Mutational analysis of a minibinder against Gordonia RecX

The site on the regulatory protein RecX from Gordonia posed a mixed chemical problem: a binder had to cover nonpolar side chains while accommodating the arginines, histidine and glutamine among them. All structures and binding effects described here were predicted by computation, not measured.

Target sequence: MNEASDPEQTRRRRDSDPDRKGPSAWDSALRLLGVRARSRTEMRERLMRKGFEADVVDEVMARLERHNLLDDEEFASEWVRSRHLNSGKGRLALRHELRTKGVDESIISEALADIDPDDERTIASGLVARKLTPSVVDRIGDDRAERDKAMRRLVGMLVRRGYSQSLAFEVVGEALSALRSG

Starting sequence of the 64-residue binder: MKLDPEKMSEEELLETVSYLSEIINILRAKLVASGGSDEEIKEAFDFLVDLNVDVYFEYWKRYL

Backbone model:
């Protein structure tokens, strides 16, 4: 049931076309928000992909804005937390993901500034530890060439995930040094 | 391609790391935008990441 506050809002013929089956554009937007936060760009794209006409989507977006149901700052903060914790992404990768979601650069920078450097190092260390299986450790042994190969491979893996080179070398260097300490 | 980190000065190593890092960041952005599907961009990205790691590794071995 719509909360009637504007006759123009309540008479959306294209939104309530008798020939159209399924939820209205407004209902669809609310269902998407019920799953998780969405950036403004993602919401618009999802509604367009559901087949709603652009002018209908524009009206829904304006309505969402008026009710403060879209918050790119909140979206970015939650995206960073979730992707960092669940997928092990470093801040360089997270920045590009948020850009793809259409989030303003200043908001992205604020969200990334909230990453605790100790947490980023801990996650990177866990990724490295999972790659240092007993067979890998045995292959390295006391062989400097094999250690250097492992260093390059593990650092490359972290850099590909969006960790800085300096952090990656610190983390991998510590892990490989720990194998030799006795 | 023709880089030999062992023959590079400290300044050359750092300048090269900075330059390659910027190109890598551009390629990462293209891969994110394409959903990771552009094979030529992926190959260039992987090659340059490995090259930049080699350059920084020489710096790290000498100075860190």
């Amino acid at each position: 049931m719509n909360e009637a506050s504007d006759p123009e809002q309540t008479r959306r013929r294209r939104d309530s076309d008798p020939d159209r089956k399924g939820p209205s554009a407004w209902d669809s937007a609310l269902r998407l928000l019920g799953v998780r936060a969405r950036s403004r760009t993602e919401m618009r794209e999802r509604l367009m992909r559901k087949g709603f006409e652009a002018d209908v989507v524009d009206e829904v977006m304006a309505r969402l804005e008026r009710h403060n149901l879209l918050d790119d700052e909140e979206f970015a903060s939650e995206w960073v937390r979730s992707r960092h914790l669940n997928s092990g992404k470093g801040r360089l990768a997270l920045r590009h993901e948020l850009r793809t979601k259409g989030v303003d650069e200043s908001i992205i920078s604020e969200a990334l500034a909230d990453i605790d450097p100790d947490d980023e190092r801990t996650i990177a260390s866990g990724l490295v530890a999972r790659k240092l299986t007993p067979s890998v450790v045995d292959r390295i042994g006391d062989d400097r060439a094999e250690r250097d190969k492992a260093m390059r491979r593990l650092v490359g893996m972290l850099v590909r995930r969006g960790y800085s080179q300096s952090l990656a070398f610190e983390v991998v260097g510590e892990a490989l040094s720990a194998l030799r300490s006795g | 391609m023709k880089l030999d980190p062992e023959k590079m000065s400290e300044e050359e190593l750092l300048e090269t790391v900075s330059y390659l890092s910027e190109i890598i960041n551009i390629l990462r952005a293209k891969l994110v935008a394409s959903g990771g599907s552009d094979e030529e961009i992926k190959e260039a990205f992987d090659f340059l990441v490995d090259l930049n790691v080699d350059v920084y590794f020489e710096y790290w071995k000498r100075y860190l």

On the binder's first helix, R28 and A29 lay against target H96, V32 met target E97 and T100, and R28 hydrogen-bonded to the backbone of target V159. On its second helix, F45 and V49 rested on target R160, D46 and D50 formed salt bridges with that arginine, and D54 paired with target R152. Binder V53, Y56, F57 and W60 gathered around target F169. Each round introduced mutations into the reference, meaning the best design so far.

Round 1. R28L+Y56L scored far below the starting design. On the first helix, L28 touched target L92 and H96 but could not reproduce the arginine's hydrogen bond to the V159 backbone. On the second, L56 kept target Q165 and F169 but lost S166, and binder V53 lost its contacts with Q165 and F169. Leucine apparently lacked the reach or polar groups needed at one or both positions.

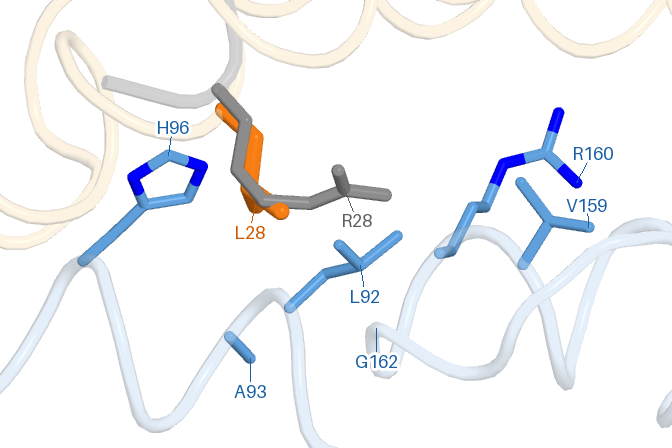
R28L beside target L92, H96 and V159, with the old side chain in gray, the new one in orange and target residues in blue. Here and below, any dashes link polar atoms that lie close in one sampled model; the text goes by what most predictions agree on, which may be fewer bonds.

Round 2. A29G+V32P+F45V+N52S was predicted to be damaging. Binder position 29 lost target H96, position 32 lost E97 and T100, and position 45 lost R160. Binder S52 gained a hydrogen bond to target Q165, while the V53 backbone lost its own. Smaller side chains plausibly left the surface uncovered, and proline may also have disturbed the first helix.

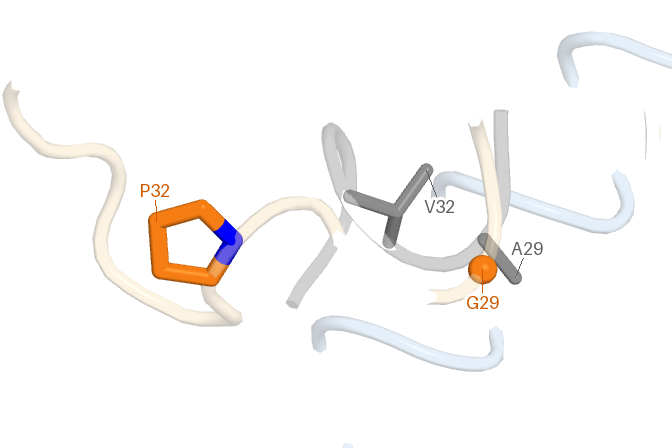
V32P and A29G, with the old binder laid onto the new pose and no target residue near enough to draw.

Round 3. D46E+D54E scored below the reference. Both second-helix acids kept their charge and grew by a methylene group. E54 still paired with target R152, but E46 only grazed target R160, where the aspartate had made a salt bridge and a backbone hydrogen bond. This suggested that the placement of the charge mattered as well as its sign.

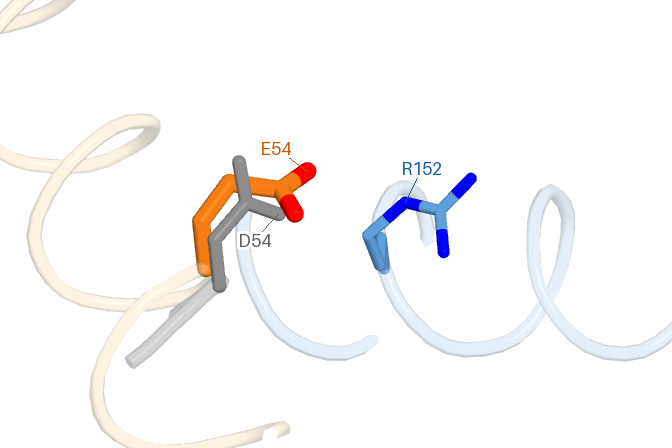
D54E beside target R152.

Round 4. D50Y+V53Q was predicted to be severely damaging. In the reference, D50 had paired with target R160, and V53 had nestled among target R152, V155 and F169. The variant could not be placed reliably, so its contacts were unknown. Removing a charge partner and putting an amide into a largely nonpolar contact were both plausible causes.

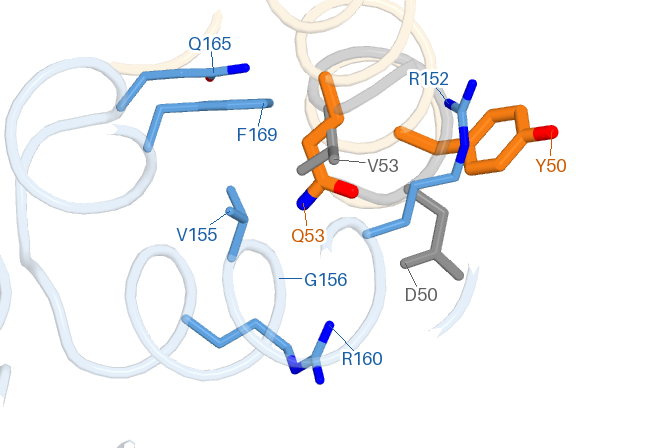
V53Q and D50Y with target R152, V155, R160 and F169.

Round 5. R28E+F45I+V49L+K61I scored below the reference. E28 hydrogen-bonded to target H96 instead of the V159 backbone, and binder A29 lost H96. I45 no longer reached target R160, and L49 only brushed V159 and R160. Removing the positive charge of binder K61 from beside target R152 should have eased repulsion, and binder W60 gained target E170, but any benefit was outweighed.

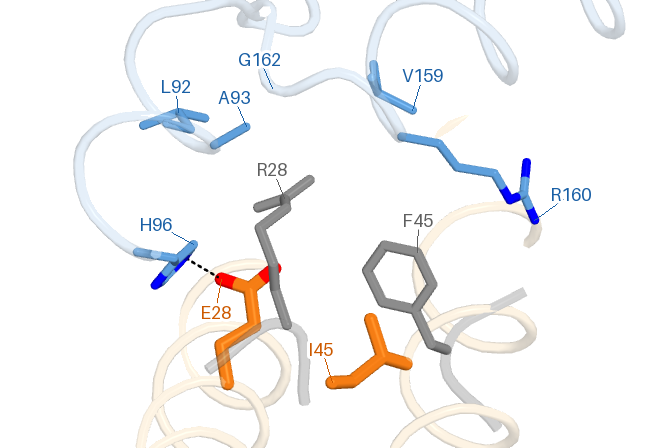
R28E and F45I with target H96, V159 and R160.

Round 6. V17S+N25E was predicted to be advantageous and became the reference. On the first helix, N25 had scarcely reached target H96, whereas E25 hydrogen-bonded to it and lay against target L92. Position 17 stayed at the fringe of target Q165, whose hydrogen bond to the binder backbone moved from V53 to N52. A carboxylate is a good partner for histidine, making N25E the likelier contributor, although it was not tested alone.

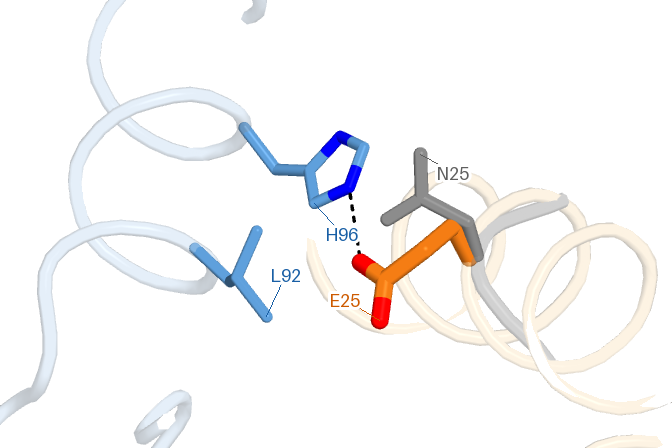
N25E beside target L92 and H96.

Round 7. R28I+F45Q scored far below the new reference, and no dependable binding arrangement emerged. R28 had touched target H96 and hydrogen-bonded to the backbones of V159 and R160, while F45 had covered R160. Isoleucine has no side-chain hydrogen-bond donor and glutamine no aromatic face, so both helices may have lost their hold on the same stretch of target.

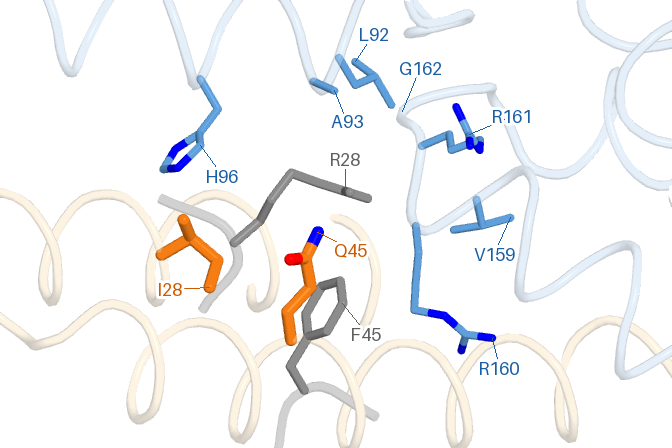
R28I and F45Q with target H96, V159, R160 and neighbouring residues.

Round 8. S9N+A29G scored above the reference, and both mutations were carried forward. Position 9, in a binder loop, had no persistent target contact before or after. Removing the methyl group at position 29 reduced its contact with target H96 to a glancing one. The contacts did not explain the gain, but the result showed that glycine, also present in round 2, could be accommodated here.

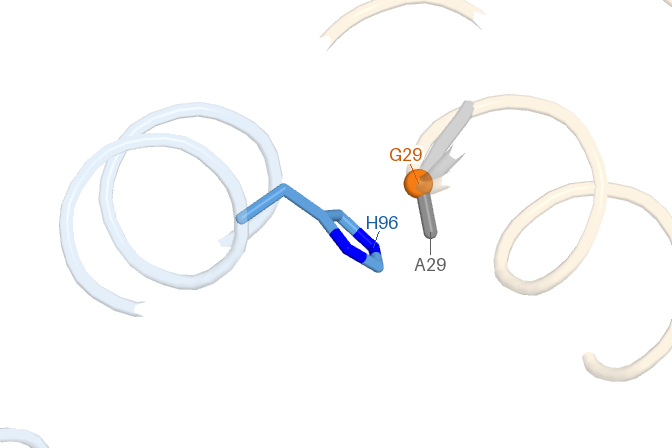
A29G beside target H96.

Round 9. D50E+F57I was predicted to be strongly damaging. E50 preserved the salt bridge to target R160. Late in the second helix, F57 had spanned target D148, M151, R152 and F169, but I57 reached only R152 and F169, and binder W60 lost target G173. Poorer filling of this patch was the more visible explanation, though a cost from the longer acid could not be excluded.

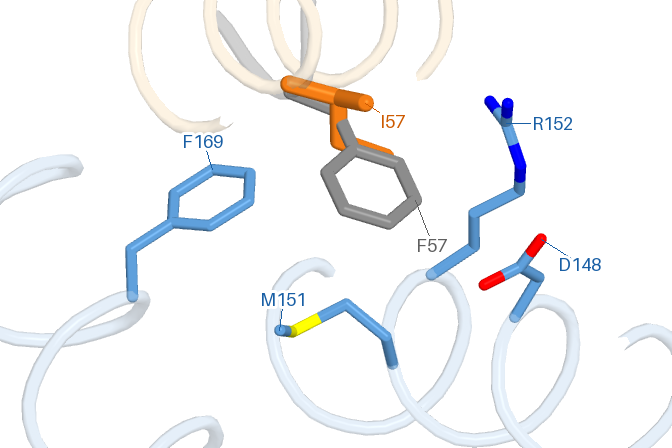
F57I among target D148, M151, R152 and F169.

Round 10. M1L+Y19F+E25D+F45Y scored above the reference and replaced it. The shorter D25 kept its hydrogen bonds to target H96 and now lay against that residue instead of L92. Binder R28 picked up target L92 while losing its bond to the R160 backbone. Y45 retained the ring contact with target R160, and positions 1 and 19 remained off the interface. A closer fit around the histidine may have helped, but no single mutation could be credited.

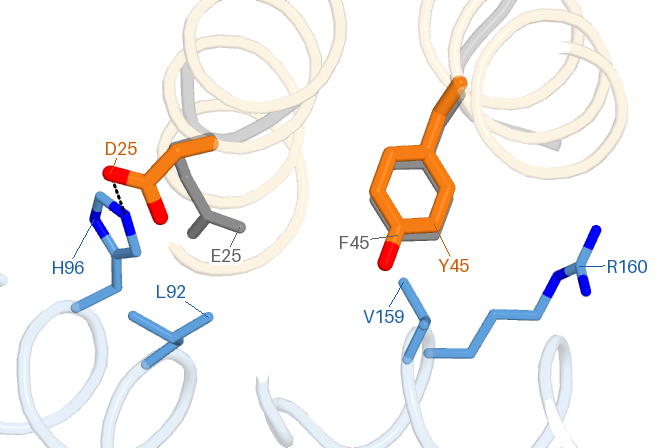
E25D and F45Y with target L92, H96, V159 and R160.

Round 11. G29V+Y45Q was predicted to be highly damaging. V29 made fuller contact with target H96, but binder D25 lost its packing and backbone hydrogen bond there, and R28 lost target A93. Q45 gave up the tyrosine's contact with target R160. The branched valine may have crowded its neighbours away from the target, compounding the loss of the ring.

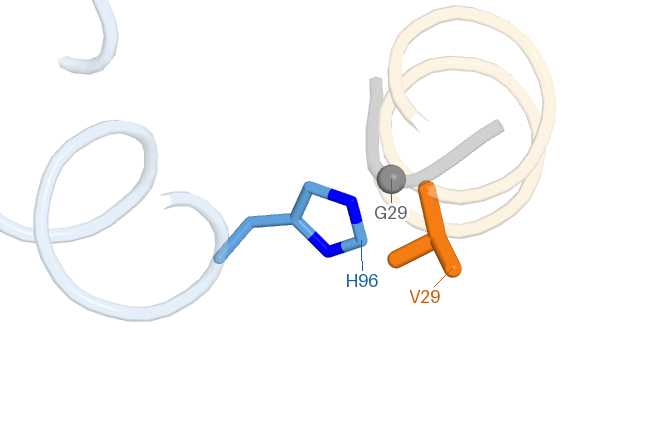
G29V beside target H96.

Round 12. V32A+A33S+Y56D+F57H scored far below the reference. A32 kept target H96 but lost E97, and position 33 remained marginal to T100. D56 hydrogen-bonded to target Q165 and still touched F169, but lost S166. H57 met the same target residues as the phenylalanine had. With so much contact retained, the cost may have come from placing more polar groups against target M151 and F169.

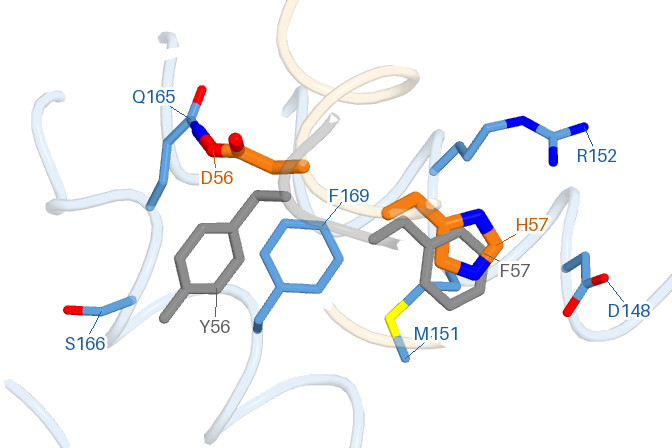
F57H and Y56D with target M151, R152, Q165, S166 and F169.

Round 13. V49L+D50E+V53F+F57S was predicted to be severely damaging, and the binder's position became uncertain. The valines had fitted against target V159 and R160 (from position 49) and R152 and V155 (from position 53), near the D50 salt bridge. Enlarging this central stretch could have held the second helix away, while serine could hardly fill the space left by F57.

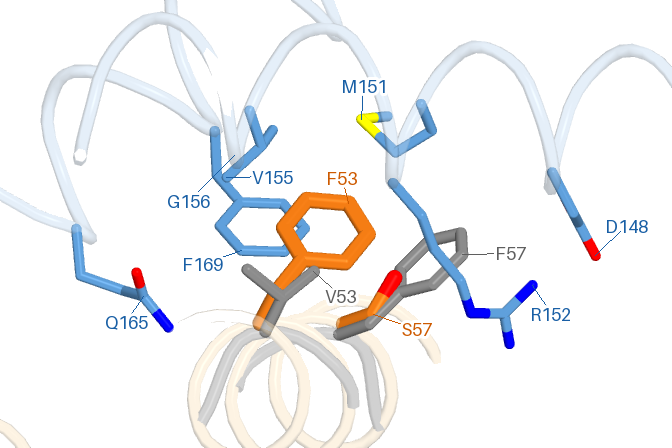
V53F and F57S, with the variant laid onto the earlier design's pose, near target M151, R152, V155 and F169.

Round 14. Y45A+F57A scored far below the reference and gave no trustworthy model of the complex. The truncations removed the ring over target R160 and the ring among target D148, M151, R152 and F169. Because alanine suits helices well, lost contact surface was a likelier cause than lost helicity, though the share of each ring was unresolved.

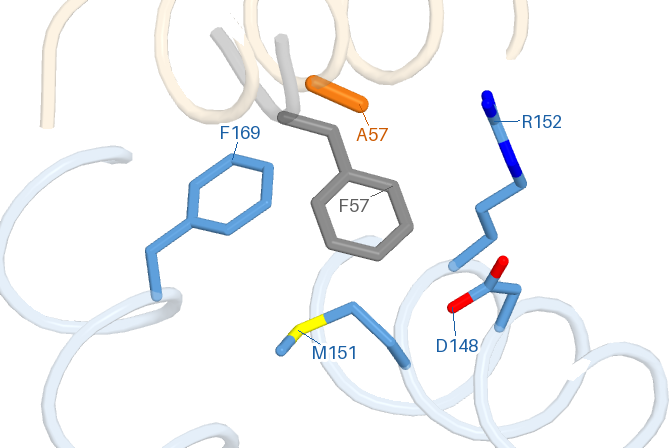
F57A among target D148, M151, R152 and F169.

Round 15. R28I+Y56L was predicted to be strongly damaging. I28 retained target H96 but lost L92, A93 and the hydrogen bond to the V159 backbone, while L56 again lost target S166. Binder D25 and N52 lost backbone hydrogen bonds and V49 lost target V159; gains at binder V32 and D46 did not compensate. As in round 1, positions 28 and 56 changed together, so their effects could not be separated.

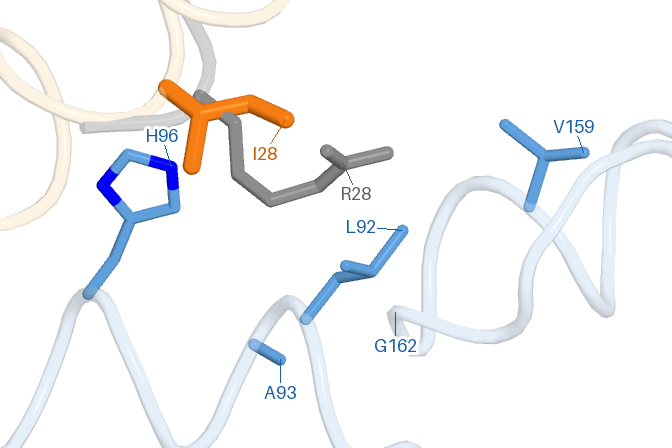
R28I with target L92, A93, H96 and V159.

Round 16. V32I+N52D was predicted to be tolerated, scoring about level with the reference, and was not carried forward. I32 added target A93 to the valine's contacts with H96 and E97. D52 kept the backbone hydrogen bond to target Q165 and also bonded through its side chain. These conservative changes preserved the existing interactions, but the added contacts brought no evident benefit.

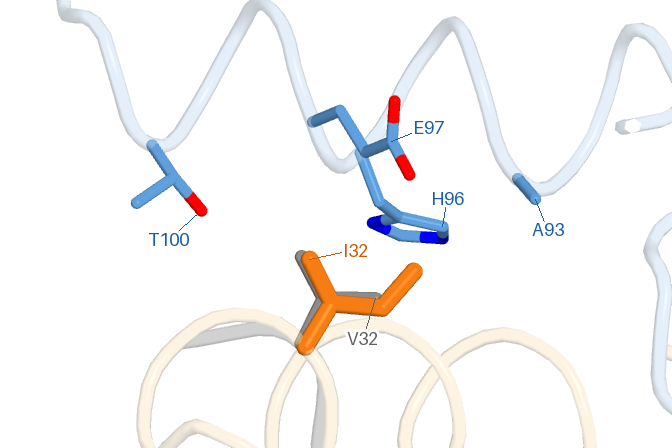
V32I with target A93, H96, E97 and T100.

Round 17. V49S+V53S scored far below the reference, with no reliable placement on the target. The valines had covered target V155 and V159 along with the flanking R152 and R160. Small, polar serines would bury less of this surface and be costly to desolvate, which probably undermined the nonpolar centre of the interface.

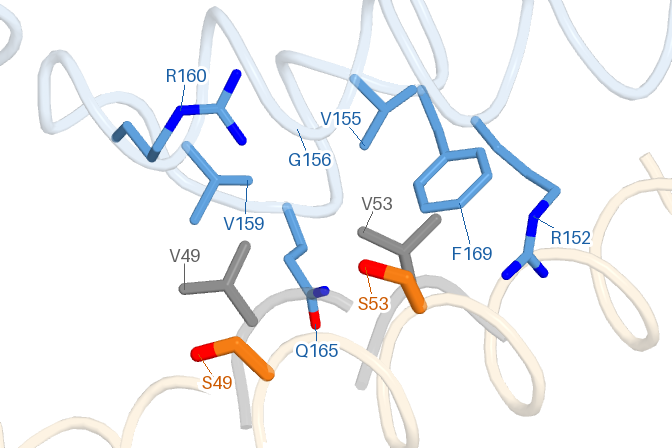
V53S and V49S with target R152, V155, V159 and R160.

Round 18. V49L+N52Y was predicted to be highly damaging. L49 added target G156 to V159 and R160, and Y52 replaced a backbone hydrogen bond to target Q165 with side-chain bonding and packing. However, binder Y45 lost target R160 and Y56 lost S166. The bulkier residues appeared to make their own contacts at the expense of the aromatic residues on either side.

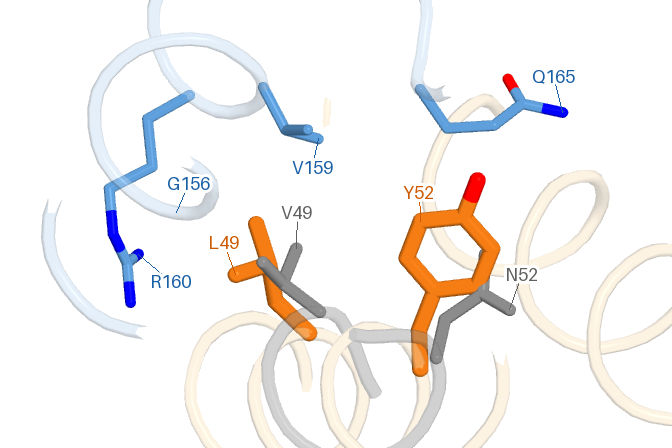
V49L and N52Y with target G156, V159, R160 and Q165.

The best design overall was that of round 10, which differed from the start by M1L+S9N+V17S+Y19F+N25D+A29G+F45Y. It scored far above the starting design, and its interface was predicted with confidence.

Final sequence: LKLDPEKMNEEELLETSSFLSEIIDILRGKLVASGGSDEEIKEAYDFLVDLNVDVYFEYWKRYL

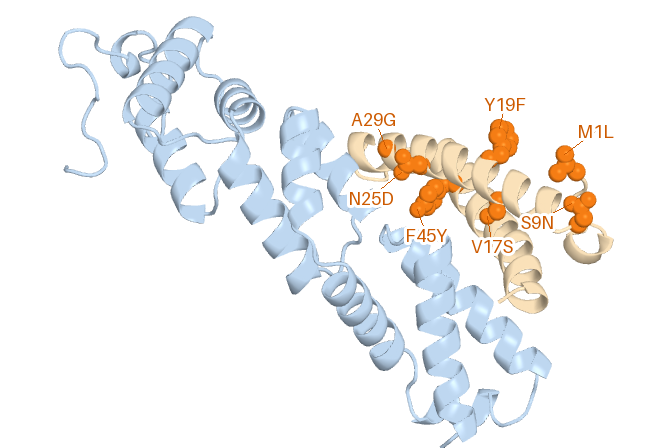
The whole final complex, with the target in pale blue, the binder in pale orange and side chains that differ from the start as orange spheres.

Taken together, the predictions favoured a second helix with compact nonpolar residues at its centre and aromatic rings on either side. Binder V49 and V53 covered target V159 and V155, tyrosine or phenylalanine at position 45 lay on target R160, and Y56, F57 and W60 surrounded target F169, the last two also reaching M151. Aspartates at binder positions 46 and 50 paired with target R160, and another at 54 with R152.

On the first helix, the predictions favoured arginine at position 28, linking target H96 to the V159 backbone, and an acid at 25 to hydrogen-bond with H96. Glycine or alanine suited binder position 29, valine or isoleucine suited 32, and on the second helix asparagine or aspartate suited 52. Because mutations always came in combination, these single-position preferences remained inferences. The predictions disfavoured designs that replaced binder R28, removed the rings at 45, 56 or 57, lengthened the second-helix aspartates, put proline at 32 or a bulky ring at 52, or made the central valines larger or polar.